# Antibody Fv variants against an Fe-S cluster protein

The target is an Fe-S cluster protein from the Parcubacteria group.

Target sequence: MDLYQQNILDYYRHPRCNQKITEANYSAEVSNPLCGDRIEIYLQTSGDKIKQAVWQGEGCVLSLAAADMLAEYLQNKSLTAIDTIDKDWIIKTLGVNPSPSRLKCALLPLEALKKSLANN

Starting Fv, with its heavy (HC) and light (LC) chains each numbered sequentially: VH: QVQLQQSGPRLVRPSQTLSLTCAISGDSLSSSGVPSSWIRQSPSRGLEWLGRTYYNYSWRNEYAVSVKSRITVNPDTSRNQFTLQLNSVTPEDTALYYCARGGPESPDIDLAYWGQGTLVTVSS VL: QSALTQPASVSGSPGQSITISCTGTSSDPVDLLLLTWYQQHPDKAPKVLLYYVSFRASGVSSRFSGSKSGNTASLTISGLQAEDQADYHCSSELSKKKYVFGGGTKLTVL

Predicted complex (target, then binder):
């Protein structure tokens, strides 16, 4: 098993940011009806700085691992860091090239993140 | 060493609720991220995962779609045990029921420790 | 219908090697990363042999090994012994709500 696969399993089984906060500045929920995945993202900010990024949801291994990797990366980052996060960022961070159906699930956390900024 | 001891009735009438208890020794039920699960086994369906509970910032429950409308898995931290409650049982719920749990030394194995099994018959 | 398919039975003679397969319905090999193998003797609970496809659980003999190719995982038992006669199951966690077992394989040692 390569290091990328081990890393995905670690984030999936031992998430660092899998919780809900009640006073988020930005939040959104998205779902994928094809795979049944659902991701909620919450950001608590102070000015332009993300003090806490967390997520909740249910879904496949790639979806939940990507959610946790994304949330962990965002801790203590500027909101402008979100501008550098796209499909390629998710694929590189996961370190795998998923099938088209798995890719849609893996991108769900990014979709939730972008929606959370639009909802404010 | 982690040990799981099951208890509960072996005969349940159709339409009743099946209730089983699994007591944990050698580990805390609330150990972060360690799942406590129920599985059943029958000749016609083999092993079938029913659901689990675990603590990760809050108590979480996840249930198999096939039983989702009828199942509850409850943690009881004061007694260090967890329960299975399966409502509206039919003869098709007749099976050997197991509880199973991950462990502190085996964080990558969700079903590392198993109870002794309880054969539950659903009939009139 | 199980999402993991195993042969119903396999047999071998003492000292031989045998292989038991577990085939998923998805062509994405990431779906088998959480694949676990269990041994179950009569009247006993299942016991974990391998997890993450090929990692041996504590105390499991090196005669048991695992591999995967595409959407099929394989358990190989080398140096077959009479005590290996048992049922063998695979499982995988496909999502938080979808933990599935194969149909099981009865191994007979002749």
């Amino acid at each position: 098993m390569d290091l990328y696969q081990q890393n995905i399993l670690d984030y999936y089984r031992h998430p660092r940011c899998n919780q809900k906060i009640t006073e988020a500045n930005y939040s959104a929920e998205v779902s994928n009806p094809l795979c049944g995945d659902r991701i909620e993202i919450y950001l608590q900010t102070s000015g332009d700085k993300i003090k806490q990024a967390v997520w909740q949801g249910e879904g496949c291994v790639l979806s939940l691992a990507a959610a946790d990797m994304l949330a962990e990366y965002l801790q203590n980052k500027s909101l402008t860091a979100i501008d550098t996060i796209d499909k390629d960022w998710i694929i590189k961070t996961l370190g795998v090239n998923p099938s088209p159906s798995r890719l849609k699930c893996a991108l769900l956390p990014l979709e939730a993140l972008k929606k959370s900024l639009a909802n404010n | 060493q982690v040990q799981l001891q099951q208890s509960g009735p072996r005969l349940v009438r159709p339409s009743q609720t099946l209730s089983l208890t699994c007591a944990i020794s050698g580990d805390s039920l609330s150990s972060s991220g360690v799942p406590s699960s129920w599985i059943r086994q029958s000749p016609s369906r083999g092993l079938e995962w029913l659901g689990r509970t675990y603590y990760n910032y809050s108590w979480r429950n996840e249930y198999a779609v096939s039983v989702k409308s009828r199942i509850t898995v409850n943690p009881d931290t004061s007694r260090n045990q967890f329960t299975l409650q399966l409502n509206s049982v039919t003869p098709e719920d007749t099976a050997l029921y197991y509880c199973a749990r991950g462990g502190p030394e085996s964080p990558d194995i969700d079903l590392a420790y198993w109870g002794q099994g309880t054969l539950v018959t659903v009939s009139s | 219908q199980s999402a993991l398919t195993q042969p119903a039975s396999v047999s071998g003679s003492p000292g031989q090697s045998i292989t038991i397969s577990c085939t998923g319905t998805s062509s994405d090999p990431v779906d088998l990363l959480l694949l676990t193998w269990y041994q179950q003797h009569p009247d006993k609970a299942p016991k974990v042999l391998l997890y993450y496809v090929s990692f041996r659980a504590s105390g499991v003999s090196s005669r048991f090994s695992g591999s995967k190719s595409g959407n099929t995982a394989s358990l190989t038992i080398s140096g077959l012994q009479a005590e290996d006669q048992a049922d063998y199951h695979c499982s995988s966690e496909l999502s938080k709500k979808k933990y599935v077992f194969g149909g099981g394989t009865k191994l007979t040692v002749l």

All structures and binding effects described here are computed, and only experiments could confirm them.

## The light-chain loops and the target's helices

Step 1 combines LC p.Val30Tyr in CDR-L1 with LC p.Glu93Met in CDR-L3. The valine rests against target Leu62, while the glutamate lies against target Tyr12 and hydrogen-bonds to it. The pair ranks far worse than the starting design. No reliable complex emerges, so the effects of the bulky ring and the missing hydrogen-bond acceptor cannot be separated.

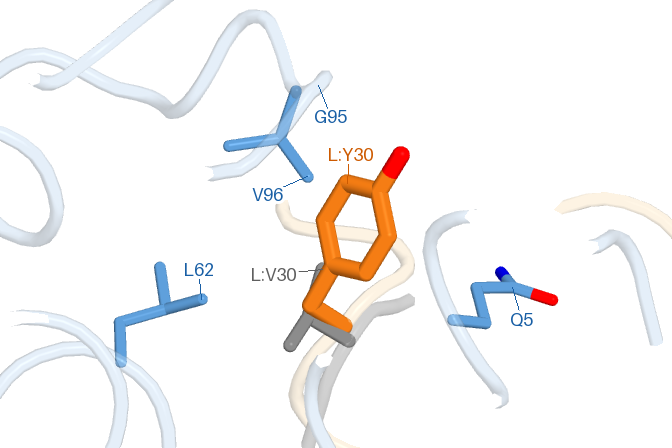
LC p.Val30Tyr is shown near target Leu62 and Val96, with the old side chain gray, the new one orange and target residues blue. The close-ups each come from a single predicted structure, whose polar contacts are dashed; the text goes by what most predictions agree on, which may be fewer bonds.

Step 2 changes the same valine beside target Leu62 on its own, with LC p.Val30Leu. This variant is a better predicted binder and becomes the current lead. Leucine keeps that contact and also reaches target Val96 and Pro98, while LC Asp28 gains a salt bridge to target Arg102. A slightly longer aliphatic side chain probably fills this nonpolar patch more fully.

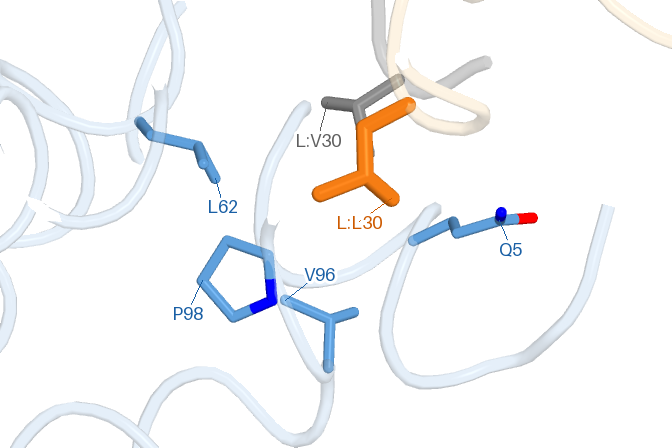
LC p.Val30Leu is shown with target Leu62, Val96 and Pro98.

In step 3, LC p.Asp31Ile replaces a CDR-L1 aspartate that also forms a salt bridge with target Arg102. The substitution is predicted to be severely damaging. The Fv can no longer be placed with confidence, plausibly because isoleucine offers the arginine no countercharge.

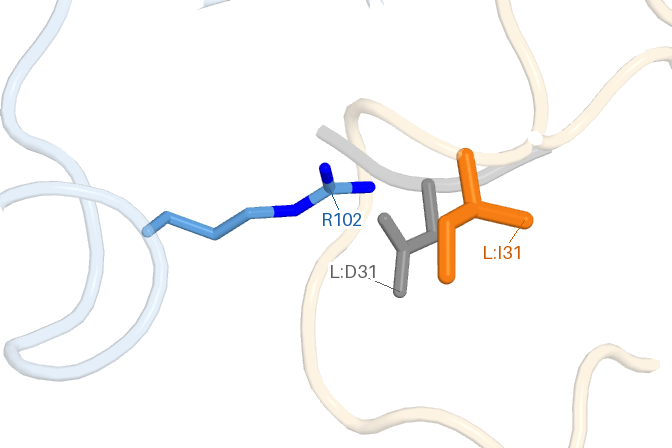
LC p.Asp31Ile is shown beside target Arg102.

Step 4 pairs HC p.Pro107Ser in CDR-H3 with LC p.Glu93Trp. The proline's backbone hydrogen-bonds to target Arg13, and the glutamate is the partner of target Tyr12. The result ranks far worse than the current lead and has no dependable binding geometry. Both variants lacking LC Glu93 fare badly, which suggests that it matters, but each carries another substitution.

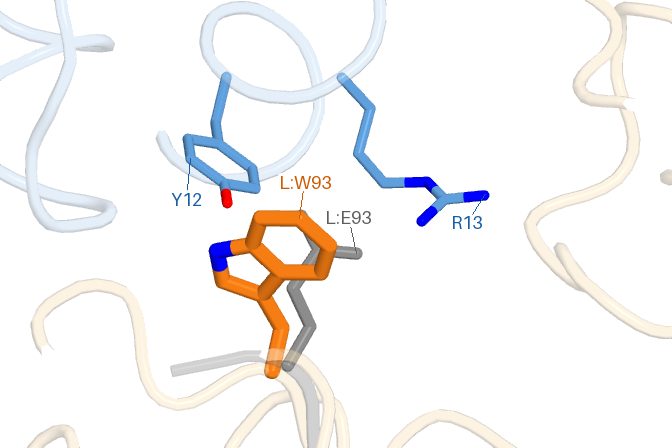
LC p.Glu93Trp is overlaid on the current lead's pose near target Tyr12 and Arg13.

Step 5 makes LC p.Leu34Asp, at a CDR-L1 position nestled against Leu9 and Tyr12 on a target helix. The variant is a much poorer predicted binder. With no trustworthy structure to inspect, the likely explanation is the cost of pulling a charge out of water and into a hydrophobic contact.

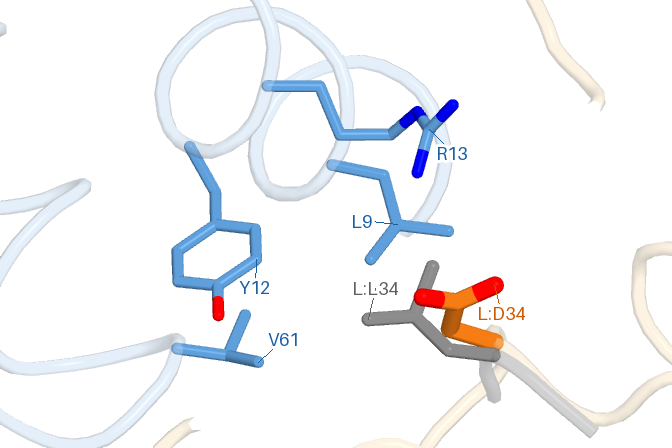
LC p.Leu34Asp is overlaid on the current lead's pose near target Leu9, Tyr12 and Val61.

Step 6 returns to the aspartate paired with target Arg102, this time with LC p.Asp31Trp. It ranks worse. Tryptophan finds no lasting contact, LC Asp28 loses its hydrogen bond to target Ser99, and LC Leu30 slips off target Val96 and Pro98. Two different uncharged replacements now point to the value of the salt bridge, although the contacts do not explain why tryptophan costs less than isoleucine.

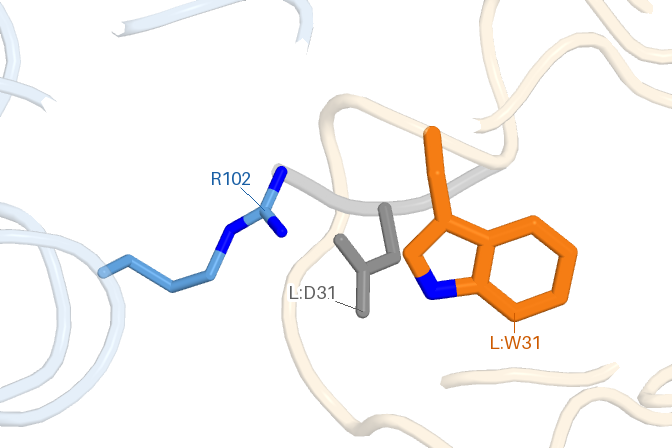
LC p.Asp31Trp is shown beside target Arg102.

Step 7, LC p.Leu33Phe, alters a CDR-L1 leucine that touches target Met1, Gln5 and Leu9. The change is predicted to be highly damaging. Phenylalanine retains target Met1 and Leu9 but loses Gln5, and LC Leu30 again leaves target Val96 and Pro98. The rigid ring may shift how the loop sits, suggesting that shape matters here as well as hydrophobicity.

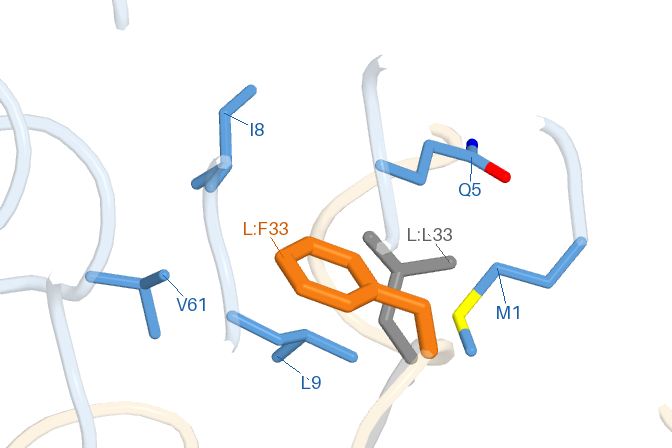
LC p.Leu33Phe is shown with target Met1, Gln5 and Leu9.

## Around target Arg13 and Arg102

Step 8 moves to CDR-H3 with HC p.Asp108Met and HC p.Ile109Val. The aspartate hydrogen-bonds through its backbone to target Arg13, which the isoleucine only grazes. Together the substitutions give a poorer predicted binder. Methionine preserves the backbone bond, and valine makes no stable contact. HC Tyr57 and HC Arg60 gain packing against target Arg16 and Asn18, respectively, but LC Leu30 loses target Val96 and Pro98, and LC Leu33 loses target Met1. Those losses, or the removal of an acid near an arginine, may outweigh the gains.

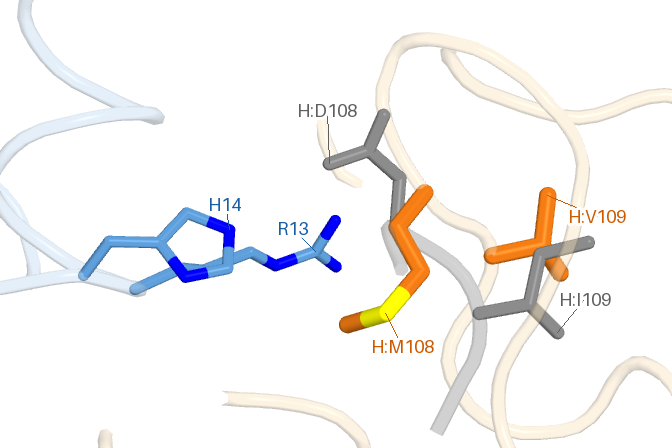
HC p.Asp108Met and HC p.Ile109Val are shown with target Arg13 and His14.

Step 9 joins LC p.Asp28Thr in CDR-L1 to LC p.Leu94His in CDR-L3. The aspartate hydrogen-bonds to target Ser99 and forms a salt bridge with target Arg102, while the leucine brushes target Cys60 and Val61. This design ranks far worse, and no convincing complex is found. Threonine cannot keep the salt bridge, which is a plausible cause, though the more polar histidine could contribute.

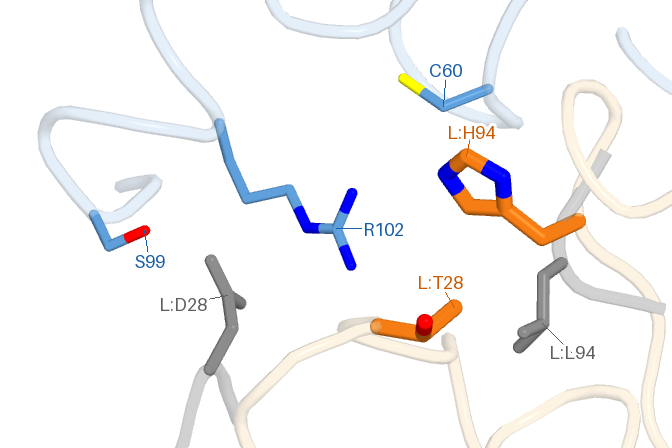
LC p.Asp28Thr and LC p.Leu94His are overlaid on the current lead's pose near target Cys60, Ser99 and Arg102.

## The target's His14–Lys20 loop and its neighbors

Step 10 introduces HC p.Ser58Tyr in CDR-H2 and LC p.Lys96Arg in CDR-L3. The serine has no regular partner, whereas the lysine lies against target Tyr12 and Leu64 and hydrogen-bonds to that tyrosine. The pair is predicted to be advantageous, and both substitutions enter the current lead. HC Tyr58 leans on target Lys20 and hydrogen-bonds to Gln56 in a target strand. LC Arg96 keeps the packing and its own backbone's bond, while exchanging a bond to the backbone of target Tyr12 for one to target Asn18. Added reach at either position could explain the gain.

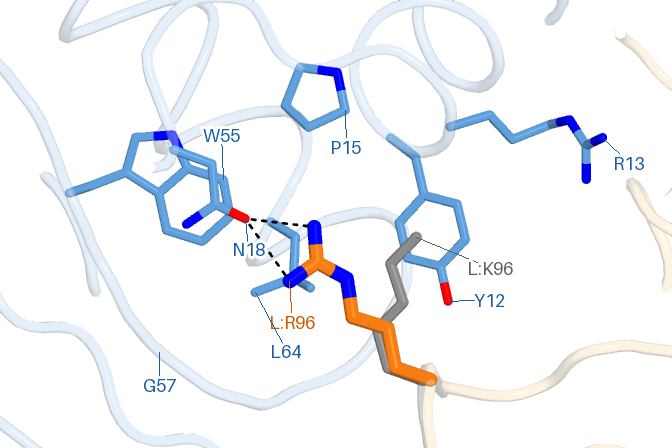
LC p.Lys96Arg is shown with target Tyr12, Asn18 and Leu64.

In step 11, HC p.Tyr58Trp replaces the new tyrosine that contacts target Lys20 and Gln56. The variant ranks worse than the current lead. Tryptophan still meets the lysine but makes no hydrogen bond to the glutamine, implying that tyrosine's hydroxyl is worth more here than a larger ring.

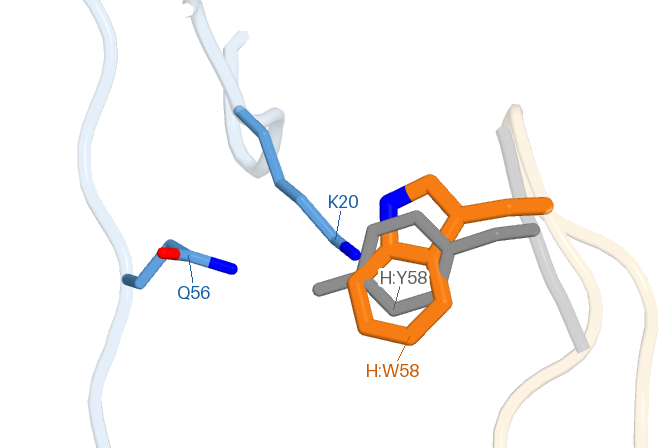
HC p.Tyr58Trp is shown with target Lys20 and Gln56.

Step 12 combines HC p.Asn56Trp in CDR-H2 with LC p.Phe55Lys in CDR-L2. The old residues only skim target Pro15 and Gln6, respectively. A better predicted binder results, and both changes are carried forward. Tryptophan covers target His14 and Pro15 and hydrogen-bonds to the proline's backbone, while HC Tyr57 gains packing against target Arg16. LC Lys55 has no persistent contact. The new packing along the target loop is a plausible reason, but neither substitution is tested alone.

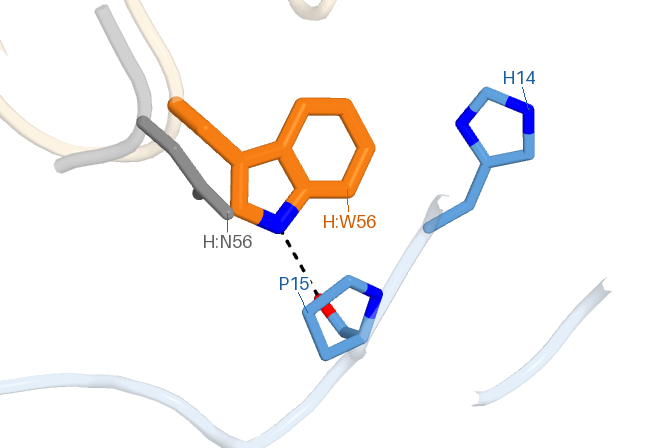
HC p.Asn56Trp is shown with target His14 and Pro15.

Step 13 makes HC p.Pro35Lys in CDR-H1, where the proline has no consistent contact with the target. It ranks better and becomes the current lead. The lysine sits near target Arg13, a pairing of like charges that does not explain the improvement. Elsewhere, LC Arg96 gains a hydrogen bond to the backbone of target Gly57 and takes over the salt bridge to target Glu58 from LC Lys97, so the benefit may be indirect.

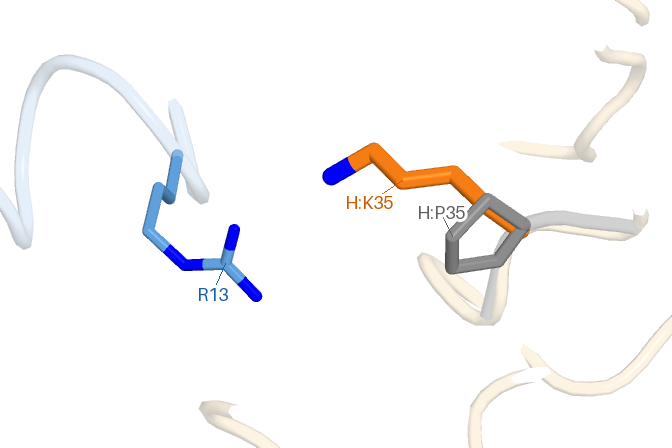
HC p.Pro35Lys is shown beside target Arg13.

Step 14 couples HC p.Arg60Pro in CDR-H2 with LC p.Ser95Glu in CDR-L3. The arginine hydrogen-bonds to both the backbone and side chain of target Asn18, and the serine lightly touches target Tyr12 and Gly59. The combination is predicted to be very damaging and leaves the binding mode uncertain. Proline cannot supply those bonds and glutamate may crowd a small site, so either could be responsible.

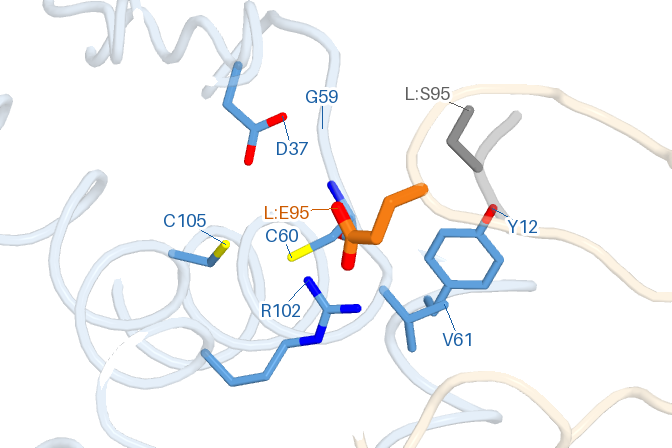
LC p.Ser95Glu is overlaid on the current lead's pose near target Tyr12, Gly59 and Cys60.

## The interface as a whole

The best design comes from step 13 and ranks far better than the start. It carries HC p.Pro35Lys, p.Asn56Trp and p.Ser58Tyr, with LC p.Val30Leu, p.Phe55Lys and p.Lys96Arg.

Final sequence: VH: QVQLQQSGPRLVRPSQTLSLTCAISGDSLSSSGVKSSWIRQSPSRGLEWLGRTYYWYYWRNEYAVSVKSRITVNPDTSRNQFTLQLNSVTPEDTALYYCARGGPESPDIDLAYWGQGTLVTVSS VL: QSALTQPASVSGSPGQSITISCTGTSSDPLDLLLLTWYQQHPDKAPKVLLYYVSKRASGVSSRFSGSKSGNTASLTISGLQAEDQADYHCSSELSRKKYVFGGGTKLTVL

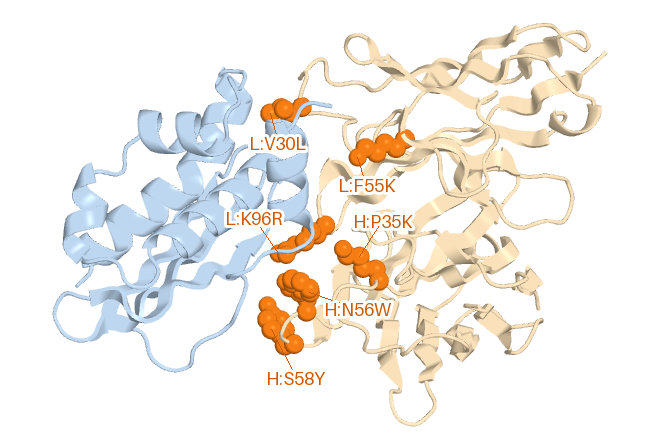
The final complex is shown with the target pale blue, the binder pale orange and side chains that differ from the start as orange spheres.

The predictions favor leucines at LC 30, 33 and 34 against the target's helices, notably Leu62, Leu9 and Tyr12. In the final model, LC Leu30 touches only target Leu62. Acids at LC 28 and 31 suit target Arg102, and HC Asp110, never varied, pairs with target Arg13. LC Glu93 and LC Arg96 hold target Tyr12. Along the target's His14–Lys20 loop, the preferred design combines packing and hydrogen bonds through HC Trp56, Tyr57, Tyr58 and Arg60.

The predictions disfavor hydrophobic replacements for LC Asp31, an acid at LC 34, phenylalanine at LC 33 and tryptophan at HC 58. They also caution against replacing LC Asp28, LC Glu93 or HC Arg60, though that evidence comes only from paired substitutions.